Designing a minibinder against a cyanobacterial transcriptional regulator

The target was a transcriptional regulator from Cyanobacteriota.

Target sequence: MTAVQPQKKTHRIEYPQRTLKRAARGMKCLPFKLELFVTMRDRSVPLLAIVDSVGVENHYTRSPLTERSVENSLLWLIQLGVLRREVDGQGITDSFRLTPLGRQLVAGWEQSPGQIPTPSWGDRLYNFLNRWVRFPTV

Starting binder sequence: PSEEEEEEIVDALEYLYNNFSDEEIERILELVLDPDEAEIARRLIEYRRENFSGPLTEEDREAIKEKLRELA

The predicted pose of the binder on its target:
């Protein structure tokens, strides 16, 4: 399906297609369920709510994940611009919230298909390269 | 796979082709893709190597996408 370009206003946040594509790939390639991000839209979610059996019980992950794995995965989503750490009056917390970029992606997938899509092999290759090997320069 | 997915696969394989040695490419394919997908990717890279030089034109990309459809 080819996207139409209905660009009439200059005041809204419009993300470059590359930015949207990279973020979507990251979300598709990581072991988190849509429910995690839907929850993060309404309130911050602490790291420990996603870890081990708690993450499965909360419907945030399909299988138990270690704290290290969850933290590394969430940090990748922060680098992609999907999440931010919550900050309170005492400093940086171990809780995470959805950014406007993340909200846009979640809204799309909530409508169709109601879950985070399975990544294609292009998605998997690109996400691997961006995350672990080399990030393409401008 | 959709046209968009085919484009993404071609983009990713071209990046690998231009930026990594054959040994590095093989390790990445084995790590990231299922065995059947990795085999298709290997054949596409060989096809790209044997049939095209320099940056890919739109016609080159279409040929590679047709090869992908044949192998899939």
């Amino acid at each position: 399906m080819t996207a139409v370009q209905p660009q009439k206003k200059t005041h809204r946040i419009e993300y470059p297609q590359r930015t949207l594509k990279r973020a979507a790939r990251g979300m598709k390639c990581l072991p988190f369920k849509l429910e995690l991000f839907v929850t993060m839209r309404d309130r911050s979610v602490p790291l420990l709510a996603i870890v081990d059996s708690v993450g499965v019980e909360n419907h945030y992950t399909r299988s138990p994940l270690t704290e290290r794995s969850v933290e590394n995965s969430l940090l990748w989503l922060i680098q992609l611009g999907v999440l931010r750490r919550e900050v309170d009056g005492q400093g940086i917390t171990d809780s995470f919230r959805l950014t406007p970029l993340g909200r846009q992606l979640v809204a799309g997938w909530e409508q169709s298909p109601g879950q985070i899509p399975t990544p294609s092999w292009g998605d998997r290759l690109y996400n691997f390269l961006n995350r672990w090997v080399r990030f393409p320069t401008v | 796979p959709s046209e968009e997915e085919e484009e993404e696969i071609v983009d990713a394989l071209e990046y690998l082709y231009n930026n990594f040695s054959d040994e590095e490419i093989e390790r990445i394919l084995e790590l990231v893709l299922d065995p059947d997908e990795a085999e298709i990717a290997r054949r596409l890279i060989e096809y790209r190597r044997e049939n095209f030089s320099g940056p890919l034109t739109e016609e080159d990309r279409e040929a590679i996408k047709e090869k992908l459809r044949e192998l899939a």

All structures and binding outcomes described here were computed, and none was checked by experiment.

1. The first round made the mutation L31F in the binder's second helix, and it was predicted to stabilize the complex. Leu31 had rested against the target's Phe128, and Phe31 kept that partner, while binder Leu16 lost contact with target Leu129. Pairing two aromatic rings may have given a better fit than leucine could offer. This variant became the best design so far.

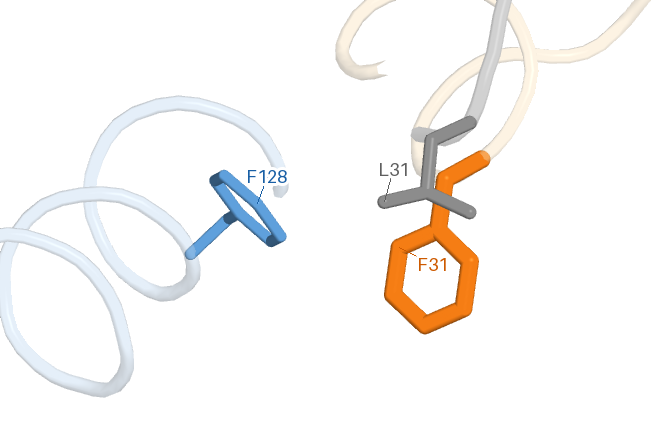
L31F beside target Phe128, with the old side chain in gray, the new one in orange and the target residue in blue. Here and below, any dashes link polar atoms that lie close in one sampled model; some don't hold up in repeat predictions, and the text doesn't count them.

2. L33E, in the loop after the second helix, was predicted to be severely damaging. Binder Leu33 had lain against the target's Trp121 and Leu125, whereas the glutamate variant could not be placed reliably on the target. A likely reason was the cost of removing water from a charged group next to two hydrophobic side chains. Leu33 was kept.

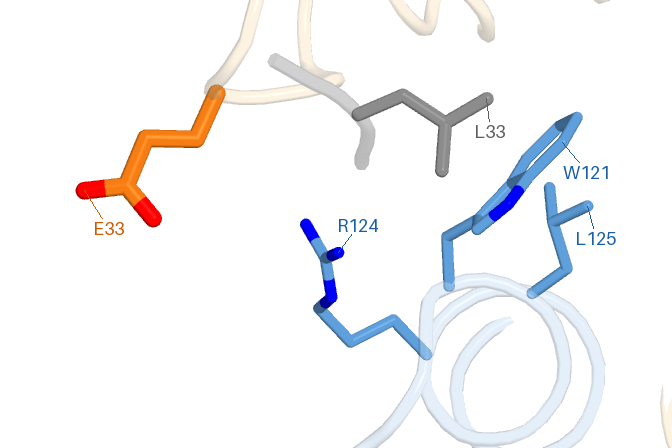
L33E laid onto the earlier design's pose, with target Trp121, Arg124 and Leu125.

3. L33K put a positive charge at the same position and was predicted to destabilize the complex greatly. Again no dependable binding arrangement emerged. Since both charges fared badly, the problem was probably the loss of a nonpolar partner for target Trp121 and Leu125, whatever the sign of the charge. The mutation was dropped.

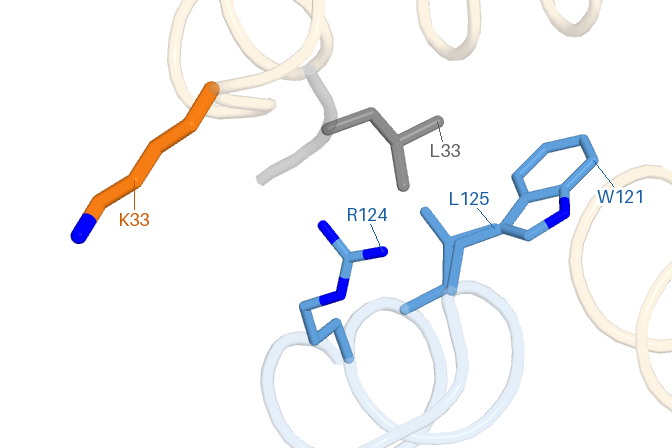
L33K superimposed on the earlier design's pose, near target Trp121, Arg124 and Leu125.

4. I9V, in the first helix, was predicted to be damaging relative to the best design so far. Binder Ile9 and its replacement both touched the target's Trp121. Valine is one carbon smaller, so it may have filled the space beside the indole ring less completely. Isoleucine stayed.

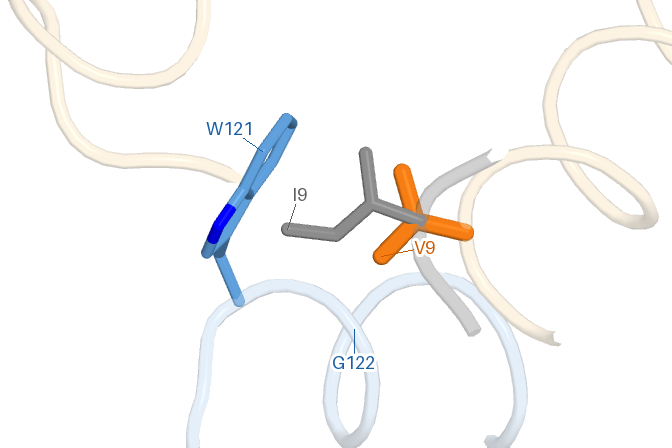
I9V next to target Trp121 and Gly122.

5. E8H and I28M were made together and were predicted to destabilize the complex. Binder Glu8, in the first helix, had formed salt bridges with target Lys21 and Arg25 and touched Tyr126, although it sat near the negative Asp123. His8 instead lay against Asp123 and hydrogen-bonded to it. In the second helix, Met28 met target Leu129 where Ile28 had met Phe128. Binder Leu16 also regained target Leu129, and binder Leu33 lost target Leu125. Giving up the salt bridges was a plausible cost, but the two mutations were not separated, and neither was retained.

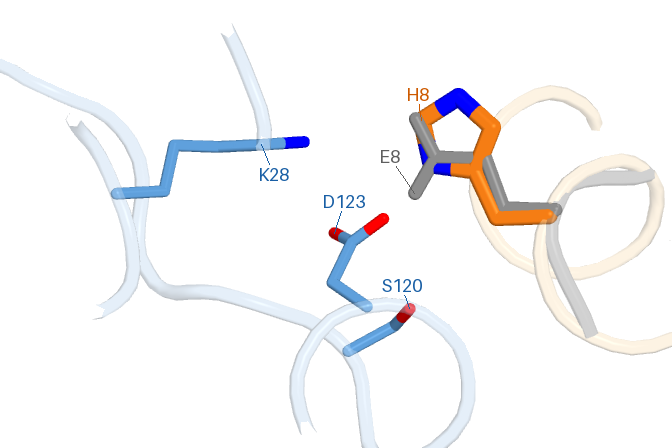
E8H with the old binder laid onto the new pose, showing target Lys28, Ser120 and Asp123.

6. D34S, in the loop after the second helix, was predicted to be tolerated, with no clear gain or loss. Binder Asp34 had made a salt bridge with target Arg124, which serine only grazed, and binder Asp11 lost contact with target Tyr126. The bridge apparently added little, perhaps because binder Glu37 also paired with Arg124. The best design so far was unchanged.

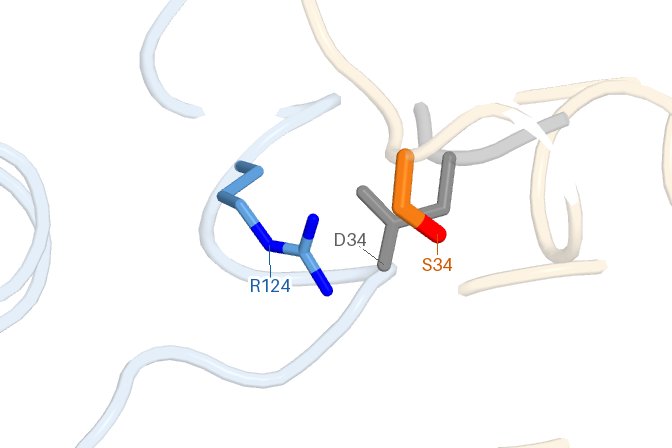
D34S alongside target Arg124.

7. The loop mutations L33F and P55D were jointly predicted to be damaging. Phe33 kept leucine's contacts with target Trp121 and Leu125, and position 55 had no lasting contact in either form. Elsewhere, binder Ala12 gained a backbone hydrogen bond to target Tyr126 and binder Leu16 reached target Leu125, while binder Asp11 and Leu68 lost target Tyr126 and Trp121, respectively. The larger ring may have shifted the packing, though an effect of P55D could not be excluded. Both were discarded.

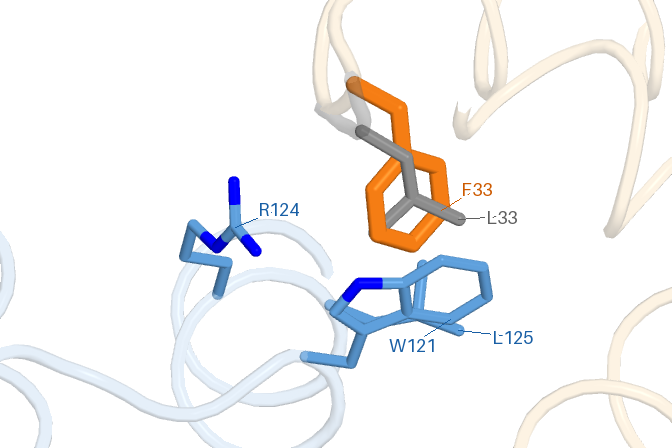
L33F among target Trp121, Arg124 and Leu125.

8. E37I, in the third helix, was predicted to destabilize the complex severely. Binder Glu37 had done two jobs, lying against target Trp121 and forming a salt bridge with Arg124. With isoleucine there, the binder had no trustworthy placement. Isoleucine offers nonpolar surface but cannot pair with arginine, which suggested that the charge mattered here. Glu37 remained.

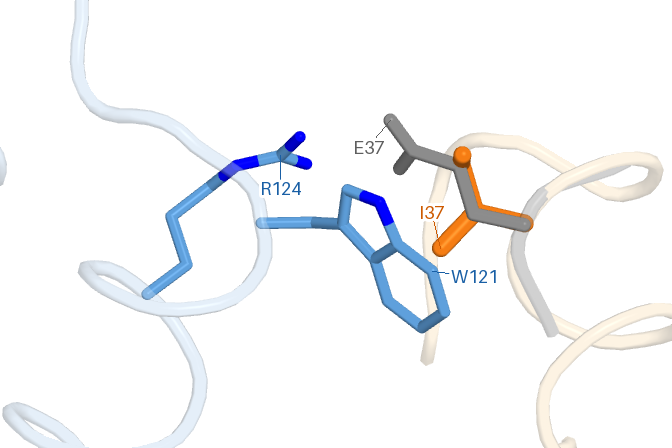
E37I laid onto the earlier design's pose, with target Trp121 and Arg124.

9. A12L, in the first helix, was predicted to be advantageous. Binder Ala12 had touched target Leu125 and Tyr126, whereas Leu12 contacted Gly122, Tyr126 and Phe135. Binder Val32 also gained a backbone hydrogen bond to target Arg124, and binder Asp11 lost target Tyr126. The benefit could have come from leucine's longer reach or from a small adjustment in how the binder sat. The mutation was carried forward with L31F.

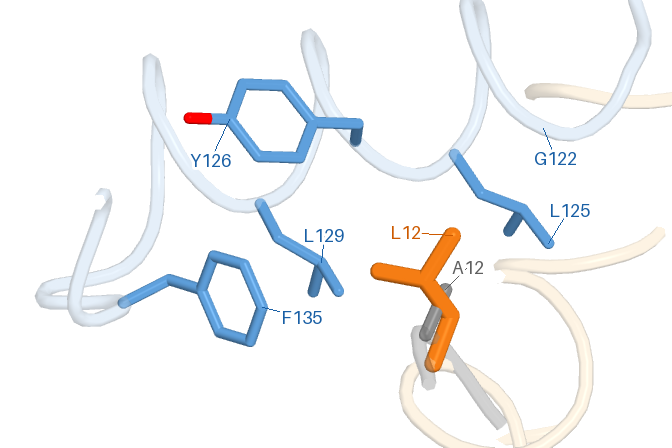
A12L surrounded by target Gly122, Leu125, Tyr126, Leu129 and Phe135.

10. This round combined L12S with A72Q, at the binder's C-terminus, and the pair was predicted to stabilize the complex further. Ser12 gave up leucine's contacts and touched target Leu125. Ala72 had made no consistent contact, but Gln72 hydrogen-bonded to target Trp121, whose indole NH is a natural donor for an amide oxygen. Binder Glu4, Glu8 and Ile9 gained contacts with target Lys21, Tyr126 and Gly122, respectively. The hydrogen bond, a closer approach of the first helix, or both may have helped, so neither mutation could be credited alone. Both entered the best design so far.

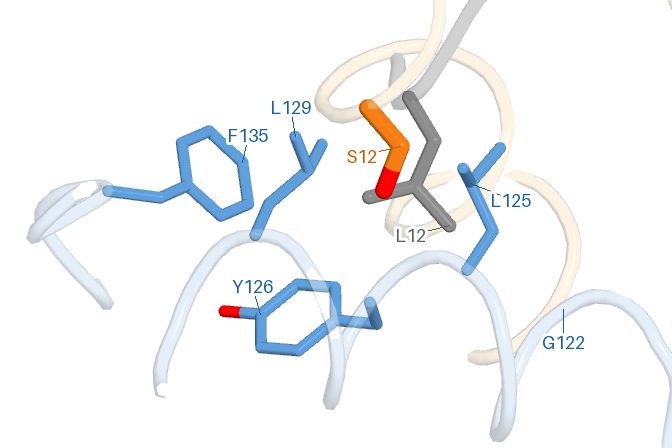
L12S with target Gly122, Leu125, Tyr126, Leu129 and Phe135.

11. Q72F was predicted to be highly damaging. Phe72 still touched target Trp121 but could not make glutamine's hydrogen bond. Binder Ala41 gained contact with the same tryptophan, and binder Leu16 lost target Leu125. The result suggested that a polar partner suited this side of Trp121 better than extra hydrophobic bulk, and Gln72 was kept.

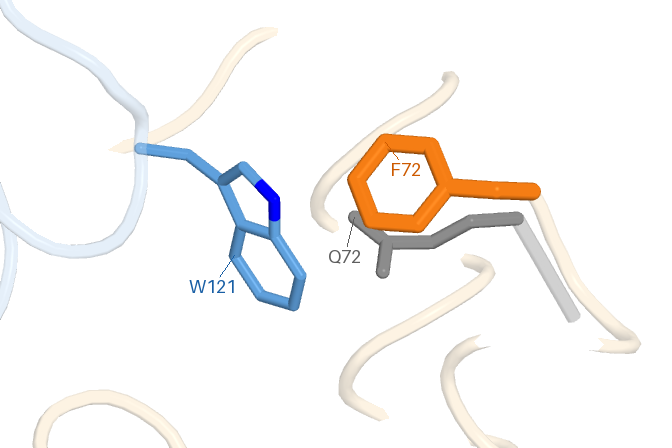
Q72F beside target Trp121.

12. E3D, near the start of the first helix, was predicted to leave the stability of the complex about the same. Neither Glu3 nor Asp3 of the binder made persistent contact with the target, so shortening the side chain while keeping its charge presumably disturbed little. It was not adopted.

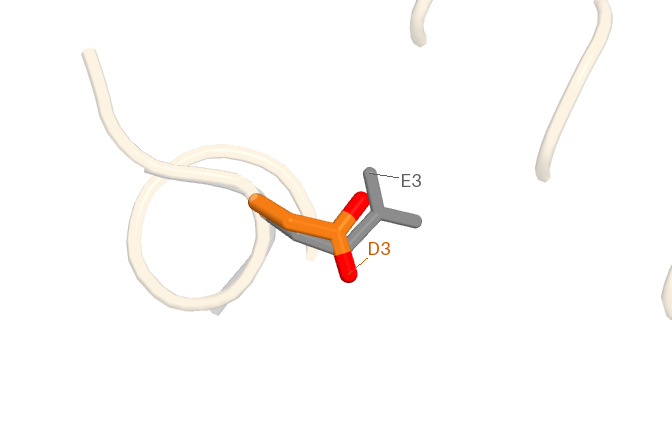
E3D, with no target residue near enough to be drawn.

13. I28L, in the second helix, was predicted to be tolerated, without an advantage. Leu28 lay against target Phe128, as Ile28 had. Binder Glu8 and Ala41 gained packing with target Lys21 and Trp121, respectively, while binder Val32 lost its backbone hydrogen bond to target Arg124 and its contact with Leu125. These shifts may have offset one another, with the two equally sized side chains serving about equally well. Ile28 stayed.

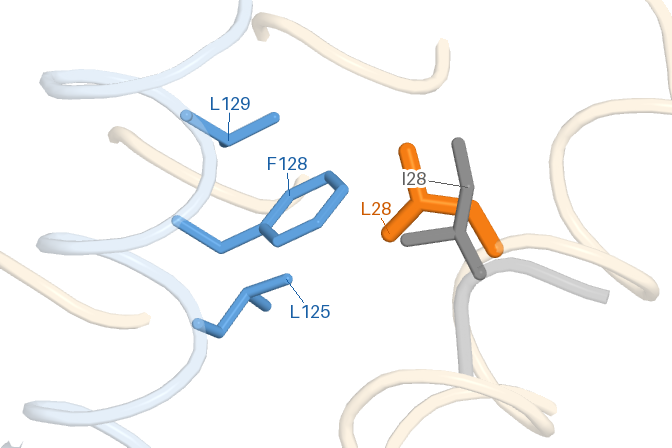
I28L near target Leu125, Phe128 and Leu129.

14. Together, Y15F and D34K were predicted to destabilize the complex. In the first helix, binder Tyr15 had contacted target Val133 and Phe135, and Phe15 added Leu129 and Pro136. Binder Asp34 by now only brushed target Arg124, but Lys34 brought a positive charge close to that arginine. Binder Leu16 also lost target Leu125. Repulsion may have outweighed the broader packing, although this round could not assign the cause. Neither mutation was kept.

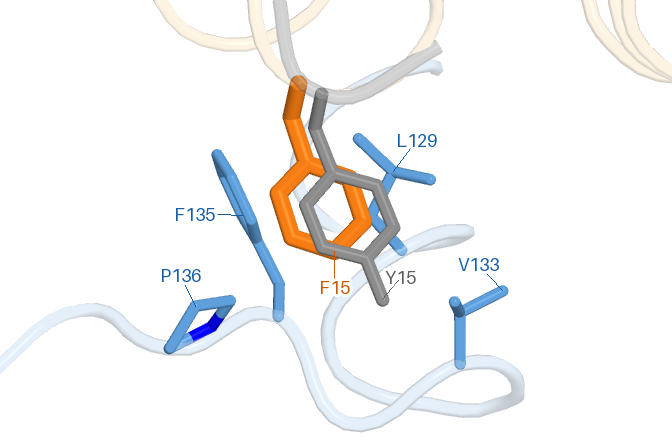
Y15F with target Leu129, Val133, Phe135 and Pro136.

15. I28Y was predicted to be strongly damaging. Binder Tyr28 still touched target Phe128, as isoleucine had, and binder Tyr15 lost target Val133. These modest changes did not explain so large an effect. Since leucine had been tolerated, tyrosine may have been too bulky or too polar for the site. It was set aside.

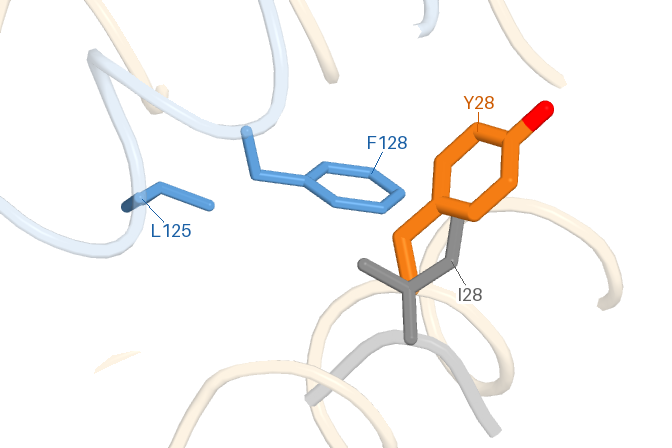
I28Y next to target Leu125 and Phe128.

16. D11S and Y15F, both in the first helix, were predicted to be tolerated, roughly matching the best design so far. Binder residue 11 only skimmed target Phe135 in either form, and Phe15 added target Leu129 to tyrosine's contacts with Val133 and Phe135. This made D34K the likelier source of harm in round 14, although Y15F was never tested alone. The pair was not carried forward.

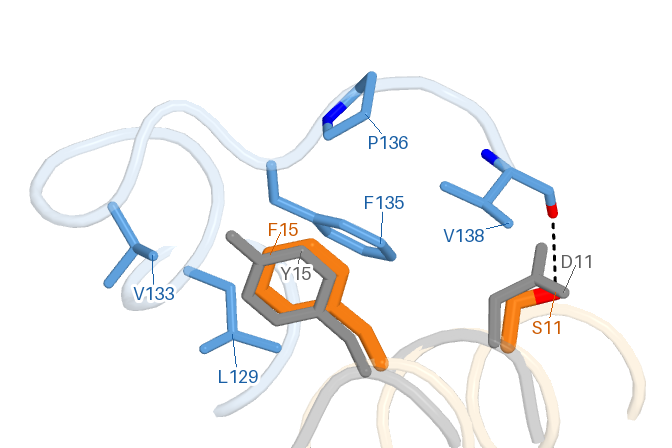
Y15F and D11S with target Leu129, Val133, Phe135, Pro136 and Val138.

17. E37A and A41I, both in the third helix, were predicted to destabilize the complex greatly. Binder Glu37 had engaged target Trp121 and Arg124, and binder Ala41 had sat at the fringe of Trp121, but the variant could not be positioned with confidence. Loss of the glutamate would agree with round 8, though crowding by Ile41 may also have contributed. Both mutations were rejected.

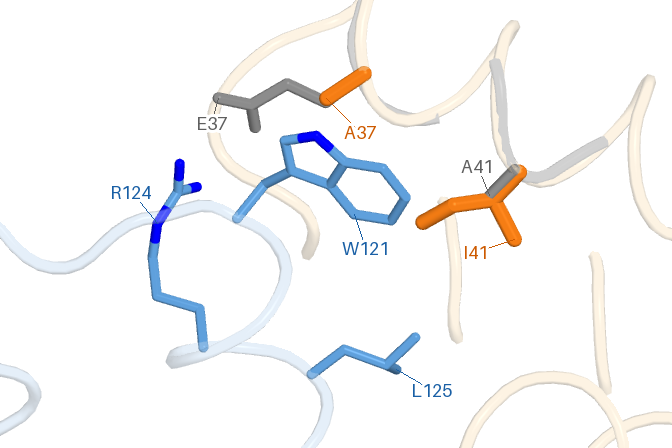
E37A and A41I laid onto the earlier design's pose, with target Trp121, Arg124 and Leu125.

The best design overall came from round 10 and differed from the start by L31F, A12S and A72Q. It was predicted to form a far more favorable complex than the starting binder, and its interface was modelled with confidence.

Final binder sequence: PSEEEEEEIVDSLEYLYNNFSDEEIERILEFVLDPDEAEIARRLIEYRRENFSGPLTEEDREAIKEKLRELQ

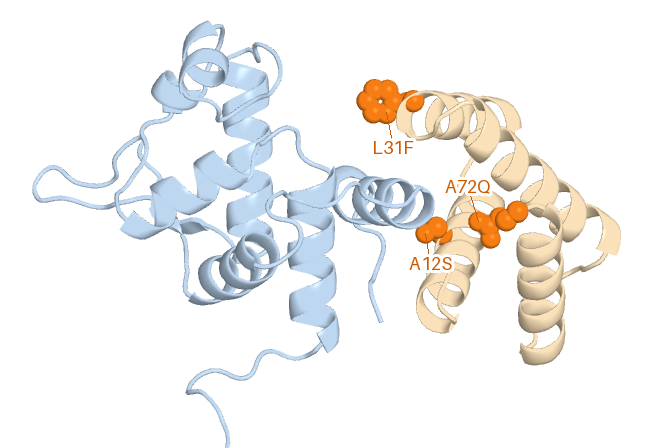
The whole final complex, with the target in pale blue, the binder in pale orange and the side chains changed by A12S, L31F and A72Q as orange spheres.

The predictions favored a binder that covered the hydrophobic face of the target helix bearing Trp121, Leu125, Phe128 and Leu129. Target Trp121 was best served by aliphatic side chains at binder Ile9, Leu33, Ile40 and Leu68, with Gln72 as a hydrogen-bond partner. Target Phe128 suited an aromatic ring at binder position 31, isoleucine or leucine at 28, and the neighboring Val32. Binder Leu16 covered target Leu125 and Leu129, while the rings of binder Tyr15 and Phe20 lay against target Val133. Binder position 12 followed no simple size rule, since leucine improved on alanine and serine did better still when accompanied by Gln72.

Around this core, the favored design matched the target's positive charges with glutamates: binder Glu37 with target Arg124, binder Glu8 with target Lys21 and Arg25, and binder Glu4 with target Lys21. On the binder, the predictions weighed most heavily against a charge at 33, removal of Glu37, tyrosine at 28 and phenylalanine at 72, and also against shortening Ile9. His8, Phe33 and Lys34 were disfavored less certainly, because each was tried only alongside another mutation.